Engineer: The binder covers a patch of strands and neighboring loops on an Enterobacteriaceae DUF2513 domain-containing protein.

The target is: MRINIDYLKGLTGLFLESNQHFLTISELIESGYDITTGEGAFHALLLAEQGYISNLKNETGTPESIGLFVTRSGDFDYTNSKLRLTTDGMEFALSLDKDDVFERLKNLSNEPISVIKDVGVELLKGYAKKKFGLSV

The starting minibinder, our first working design, is: MEEKLEKIKKLLKAFKKEMGEDNEDVKLAFKKFKKFKESDDLDKSLENLDNLIQFIRVAADQYEDDEEVQGILKEIRKILDEIFDILVASQ

The two are predicted to dock like this:
Amino acid sequence: MRINIDYLKGLTGLFLESNQHFLTISELIESGYDITTGEGAFHALLLAEQGYISNLKNETGTPESIGLFVTRSGDFDYTNSKLRLTTDGMEFALSLDKDDVFERLKNLSNEPISVIKDVGVELLKGYAKKKFGLSV
Amino acid sequence: MEEKLEKIKKLLKAFKKEMGEDNEDVKLAFKKFKKFKESDDLDKSLENLDNLIQFIRVAADQYEDDEEVQGILKEIRKILDEIFDILVASQ
């Protein structure tokens, strides 16, 4: 399975749109981002492995740290964990949330997620420099 | 067997009392317990029981800072493991 940057934008975007400092897995499901599916788990686990999402105790990196576990049939199931964007996750989400940056990042869907994030952050810094008249 | 199932039911009600009936993990726990009890053969019973055991194990870690809730979930798991052993031995 390859990275779907549209999926990452939508999933991380839910955290940006929320007035809460967390989202539960059931809230993600209700918003159309069921992270127990094959595609959902693939992307959610990439975010956890990179440290872009965590539980409220800042634990991450494993399926169970974000409330996912594997059943006997090989499917994902969940406990209703409260999840947050980490600092790195916020940077990634904000880069995807800028339409011009997002459109450029879609050309990098075959790159590692860390490369996509690094490029996105650099592009976002460029737009910030233009907006505030910074040339450094 | 029936005594163990009644103990689990009482513990699930205690979990519900502590967290509220609208808590999603409470709803999931009752749903999985019902699915286990309604299983119509041994293979399905073992599968649904294992899914419930794994759910309870992961949930207990999520509530580790709540001594009352964690205690309830750990006791449920203990009884579920005993039931699992009984079913395996009955094969």

Analyst: Its second and third helices lie against that patch, and all replacements are in the binder. Every structure and outcome here is computed, with no confirmation by experiment.

Engineer: What comes of aspartate 50 to asparagine with glutamate 64 to alanine?

Analyst: Predicted affinity is much lower. Position 50 loosens from target Arg72, and position 64 loses its salt bridge to target Lys57. Either missing negative charge could matter.

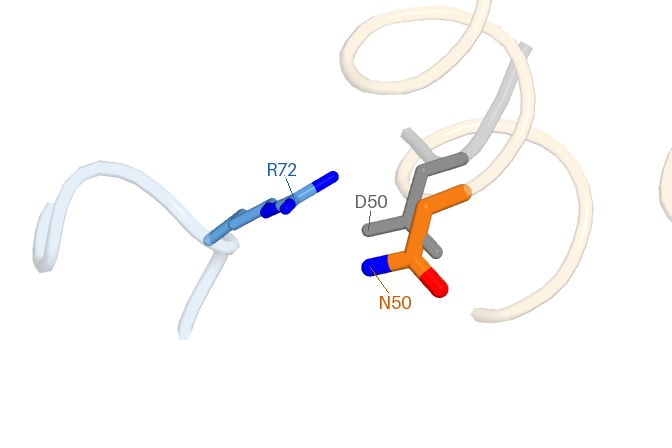
Aspartate 50 to asparagine beside target Arg72, with the old side chain gray, the new orange and target residues blue. These views use one predicted model apiece and draw its polar contacts as dashes; the description keeps to bonds found in a majority of the models.

Engineer: And aspartate 50 to serine with phenylalanine 84 to methionine?

Analyst: The calculation strongly disfavors it. Asp50 rests against target Arg72 and Phe84 grazes it, whereas neither replacement keeps a steady contact.

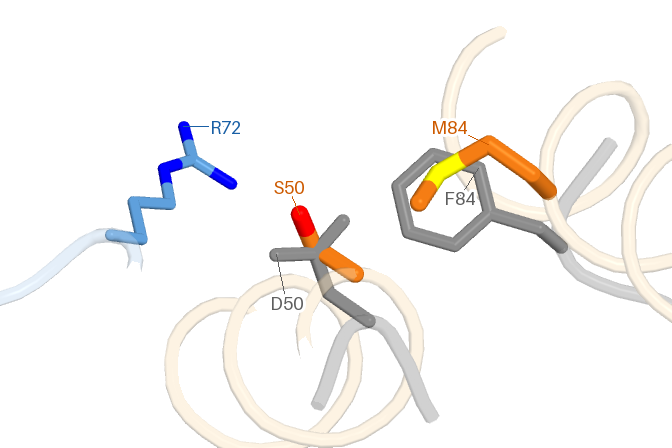
Aspartate 50 to serine and phenylalanine 84 to methionine, with target Arg72.

Engineer: How about glutamate 24 to aspartate, aspartate 50 to glutamate, asparagine 51 to aspartate and arginine 57 to phenylalanine?

Analyst: This variant is heavily disfavored, with no reliable placement. Phenylalanine cannot reproduce Arg57's salt bridge to target Glu64, one possible cause among several.

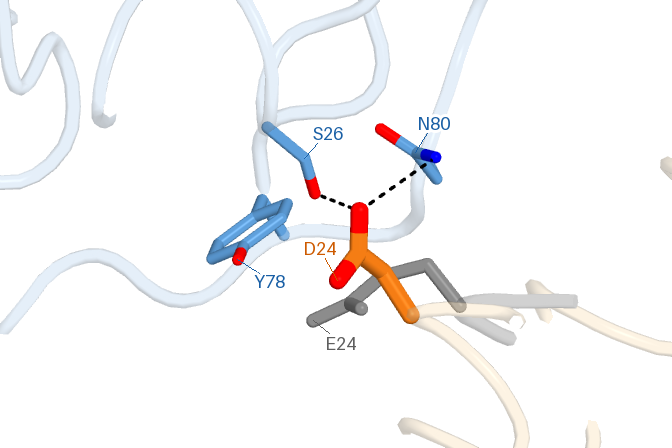
Glutamate 24 to aspartate, with target Ser26, Tyr78 and Asn80.

Engineer: What about glutamine 54 to lysine with valine 58 to leucine?

Analyst: Predicted affinity is higher, and this becomes the working design. Lys54 stays against target Phe69 and adds a hydrogen bond to target Val70's backbone. Leu58 keeps valine's contacts with target Glu64, Phe69 and Thr79 and also reaches target Gly67. Either longer side chain may improve the fit.

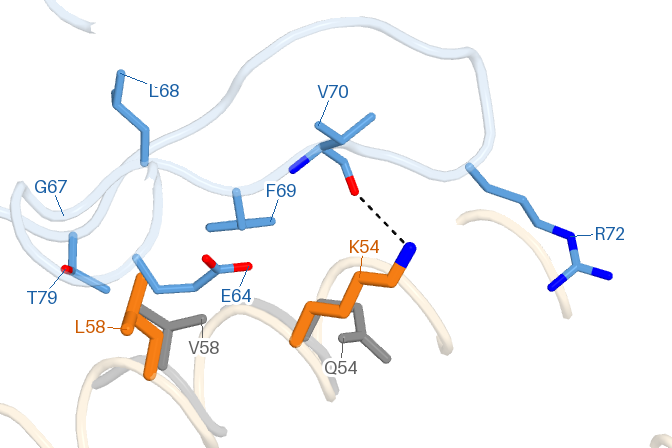
Valine 58 to leucine and glutamine 54 to lysine, with target Gly67, Phe69 and Val70.

Engineer: Then glutamate 24 to aspartate, lysine 54 to arginine, leucine 58 to isoleucine and glutamate 64 to methionine?

Analyst: Predicted affinity falls sharply, and the pose is uncertain. Methionine cannot form the salt bridge to target Lys57, though the subtler replacements may also cost something.

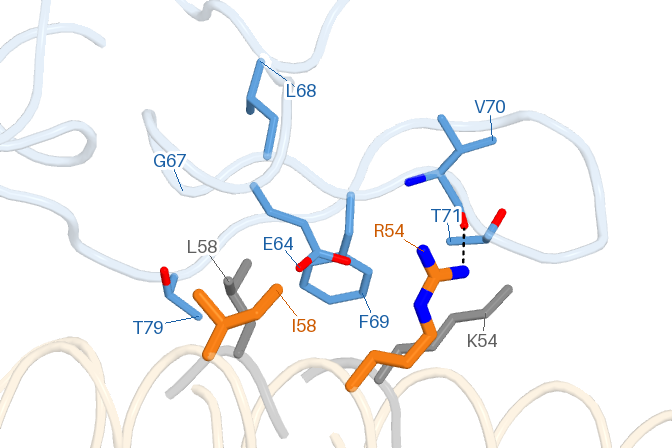
Leucine 58 to isoleucine and lysine 54 to arginine, with target Gly67, Phe69 and Val70.

Engineer: And glutamate 24 to lysine with leucine 58 to glycine?

Analyst: The pair is strongly disfavored. Lys24 trades a hydrogen bond to target Tyr78 for a salt bridge to target Glu30. Glycine gives up nearly all of leucine's packing and may loosen the helix.

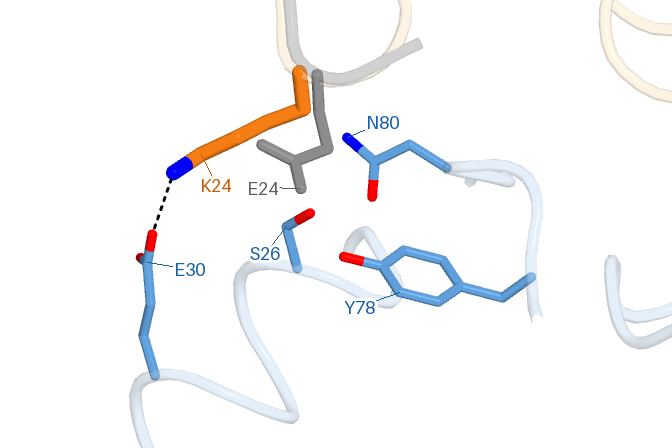
Glutamate 24 to lysine, with target Glu30, Tyr78 and Asn80.

Engineer: What follows from aspartate 25 to threonine, leucine 28 to asparagine, aspartate 50 to lysine and phenylalanine 55 to tyrosine?

Analyst: Much lower predicted affinity, without a dependable pose. Leu28 and Phe55 lie against target Tyr78 in the working design, so added polarity may hurt, as may lysine near target Arg72.

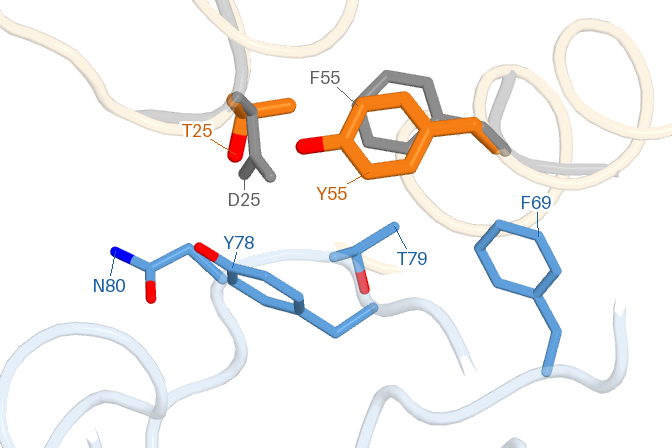
Phenylalanine 55 to tyrosine and aspartate 25 to threonine, overlaid on the earlier pose, with target Phe69, Tyr78 and Asn80.

Engineer: Consider glutamate 24 to phenylalanine, aspartate 50 to tryptophan, lysine 54 to valine and glutamine 62 to phenylalanine.

Analyst: The calculation heavily disfavors them and settles on no clear arrangement. Phenylalanine side chains cannot supply the hydrogen bonds to target Tyr78, Thr79 and Ser81, which may contribute.

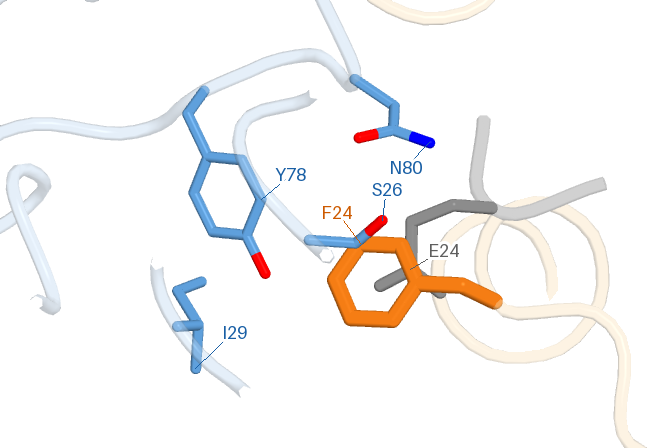
Glutamate 24 to phenylalanine, with target Ser26, Tyr78 and Asn80.

Engineer: And glutamate 24 to tyrosine, aspartate 25 to tryptophan, leucine 58 to serine and phenylalanine 84 to tyrosine?

Analyst: Predicted affinity is far lower, with placement in doubt. Serine probably underfills leucine's space, and bulky rings may crowd target Asn80.

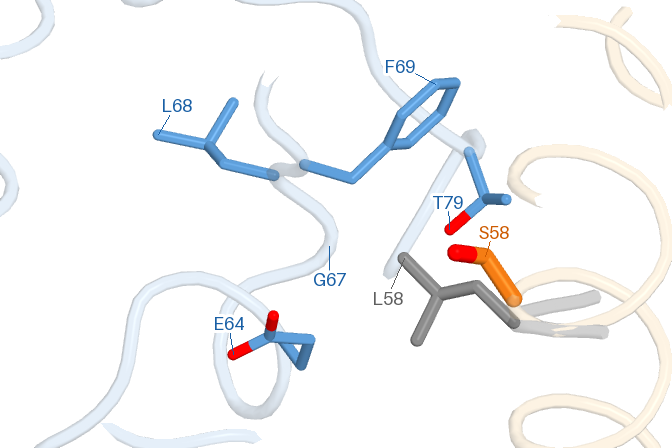
Leucine 58 to serine, overlaid on the earlier pose, with target Gly67, Phe69 and Thr79.

Engineer: How does glutamate 24 to proline with glutamine 62 to phenylalanine fare?

Analyst: It is strongly disfavored, and its contacts cannot be trusted. Both original side chains make hydrogen bonds with the target, which neither new one can offer.

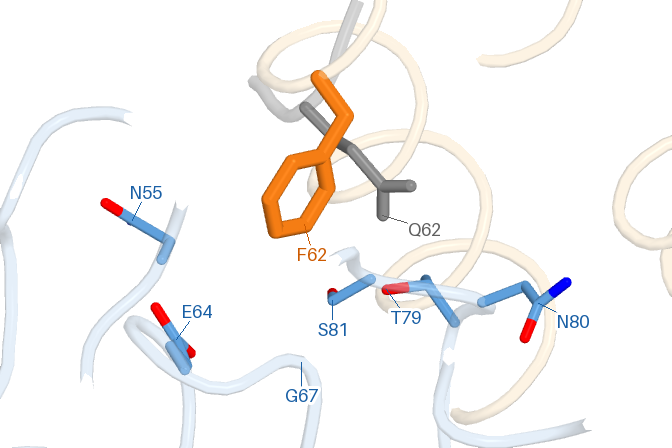
Glutamine 62 to phenylalanine, with target Thr79 and Ser81.

Engineer: What about leucine 46 to isoleucine, glutamate 47 to lysine, aspartate 65 to glutamate and phenylalanine 84 to proline?

Analyst: Predicted affinity is about the same, so the working design stays. Ile46 settles against target Arg72 as position 47 withdraws, and position 65 loses its salt bridge to target Lys57. Gains and losses may cancel.

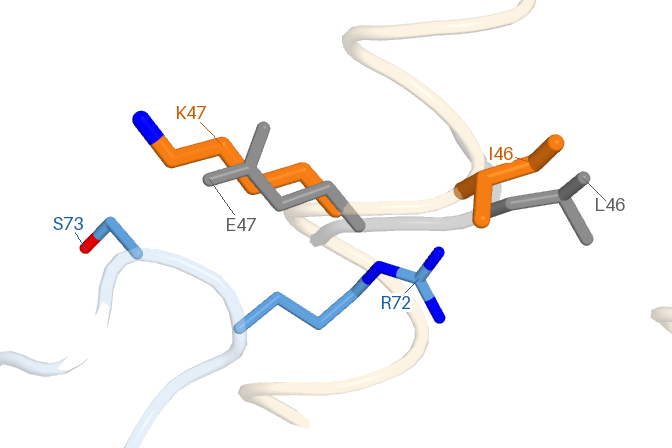
Glutamate 47 to lysine and leucine 46 to isoleucine, with target Arg72 and Ser73.

Engineer: And leucine 28 to isoleucine, aspartate 50 to glutamate, phenylalanine 55 to histidine and glutamine 62 to glutamate?

Analyst: That variant is heavily disfavored and lacks a credible pose. Polar histidine may be a poor substitute against target Phe69 and Tyr78, but its effect is not isolated.

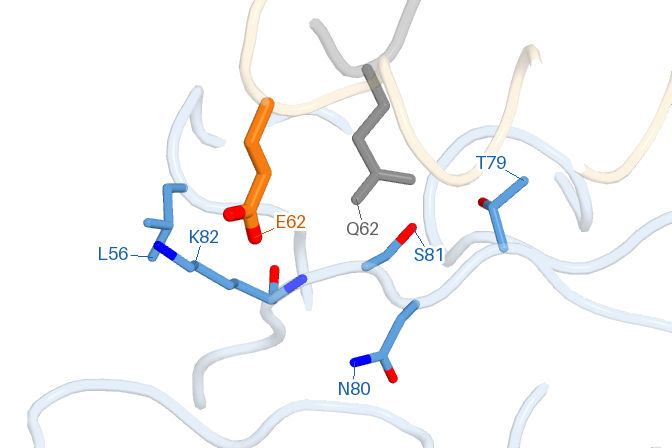
Glutamine 62 to glutamate, overlaid on the earlier pose, with target Thr79 and Ser81.

Engineer: Then leucine 28 to phenylalanine with lysine 54 to phenylalanine?

Analyst: Predicted affinity drops steeply, leaving the geometry unresolved. Although these positions face aromatic target residues, Tyr78 and Phe69, rings may be too bulky, and phenylalanine lacks lysine's hydrogen-bonding tip.

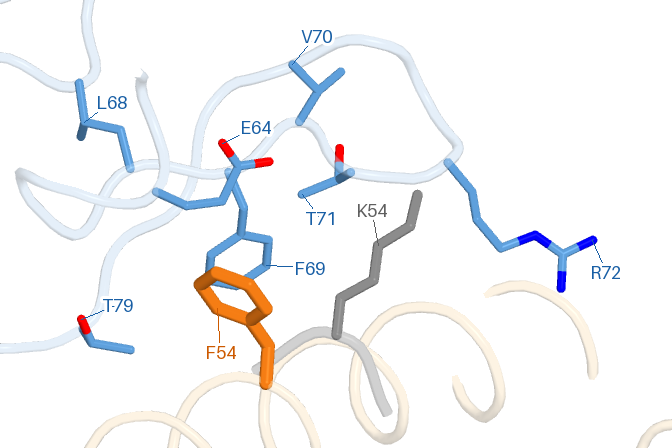
Lysine 54 to phenylalanine, with target Phe69 and Val70.

Engineer: How about aspartate 25 to asparagine, asparagine 51 to arginine, alanine 59 to leucine and glutamate 64 to aspartate?

Analyst: The calculation favors it, and all four enter the working design. Arg51 exchanges a hydrogen bond to target Arg72's backbone for salt bridges to target Asp75 and Asp77. Leu59 presses against target Thr79, which alanine only brushes. Asn25 keeps the hydrogen bond to target Asn80's backbone, and Asp64 the salt bridge to target Lys57. Charge pairing and fuller packing are both plausible reasons.

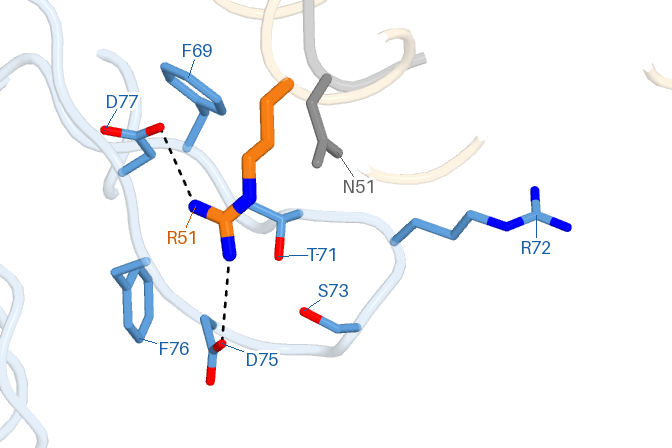
Asparagine 51 to arginine, with target Thr71, Asp75 and Asp77.

Engineer: And lysine 32 to tyrosine with arginine 51 to glutamine?

Analyst: Predicted affinity is far lower, with no reliable placement. Both positive charges facing target Asp77 disappear, suggesting that this acidic patch needs a basic partner.

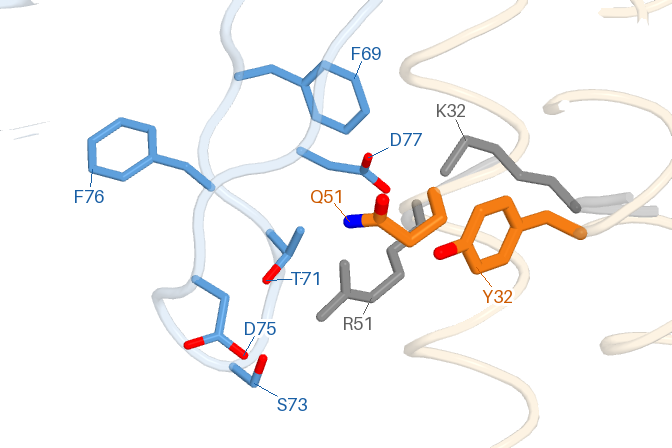
Arginine 51 to glutamine and lysine 32 to tyrosine, overlaid on the earlier pose, with target Asp75 and Asp77.

Engineer: What comes of glutamate 47 to aspartate, leucine 58 to phenylalanine, phenylalanine 84 to arginine and glutamine 91 to asparagine?

Analyst: It is disfavored by the calculation. The shorter Asp47 loses hydrogen bonds to target Thr71 and Ser73. Phe58 meets target Phe69 but leaves target Gly67 and Thr79, while positions 84 and 91 lose faint contact with target Arg72.

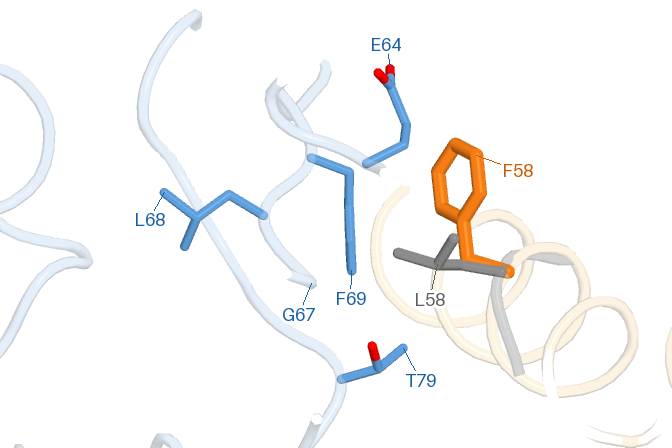
Leucine 58 to phenylalanine, with target Gly67, Phe69 and Thr79.

Engineer: Consider glutamate 24 to aspartate, aspartate 50 to glutamate, arginine 51 to alanine and leucine 58 to proline.

Analyst: Predicted affinity is much lower and the pose doubtful. Alanine cannot pair with the target's aspartates, and proline probably distorts the binder's third helix.

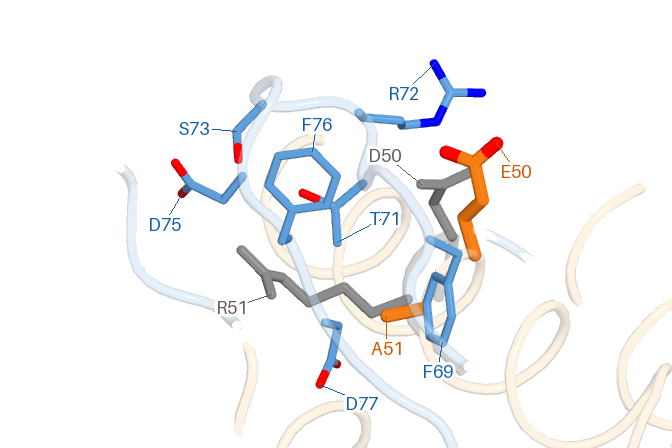
Arginine 51 to alanine and aspartate 50 to glutamate, with target Arg72, Asp75 and Asp77.

Engineer: And leucine 46 to isoleucine with glutamine 62 to asparagine?

Analyst: Predicted affinity is essentially unchanged, and neither is kept. Position 46 stays against target Arg72, while Asn62 loses the hydrogen bonds to target Thr79 and Ser81, and binder Glu47 leaves target Ser73. The contacts do not explain this tolerance.

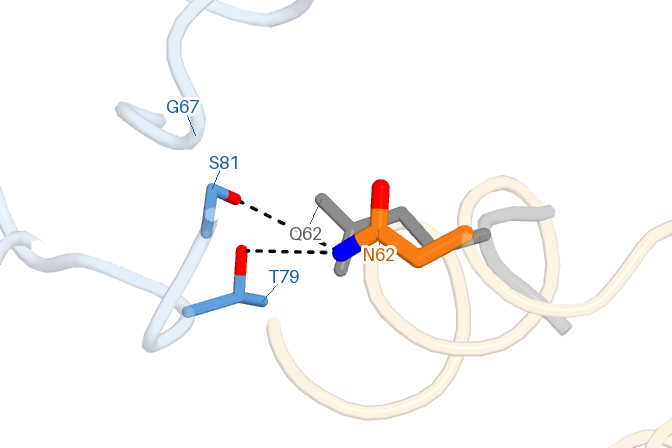
Glutamine 62 to asparagine, with target Gly67, Thr79 and Ser81.

Engineer: Which design is best overall?

Analyst: The one carrying Asn25, Arg51, Lys54, Leu58, Leu59 and Asp64, with predicted affinity far above the start and a confidently modelled interface: MEEKLEKIKKLLKAFKKEMGEDNENVKLAFKKFKKFKESDDLDKSLENLDRLIKFIRLLADQYDDDEEVQGILKEIRKILDEIFDILVASQ

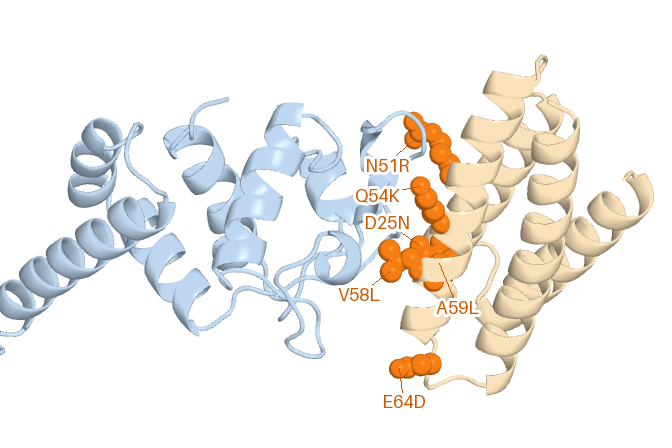
The final complex, with the target pale blue, the binder pale orange and side chains that differ from the start as orange spheres.

Engineer: What does this target want from a binder?

Analyst: The predictions favor a hydrophobic center, with binder Leu28, Phe55, Leu58 and Leu59 covering target Gly67, Phe69, Tyr78 and Thr79. Around it they favor complementary charges: Lys32 and Arg51 toward the target's aspartates, Asp50 beside target Arg72, and an acid at binder position 64 for target Lys57. Binder Asn25, Glu47 and Lys54 add hydrogen bonds, while those of Gln62 appear dispensable.

They disfavor variants that remove those charges, shrink Leu58, make the center more polar or put rings at positions 24, 28, 54 or 62. Since the replacements come in groups, each single-position preference remains an inference.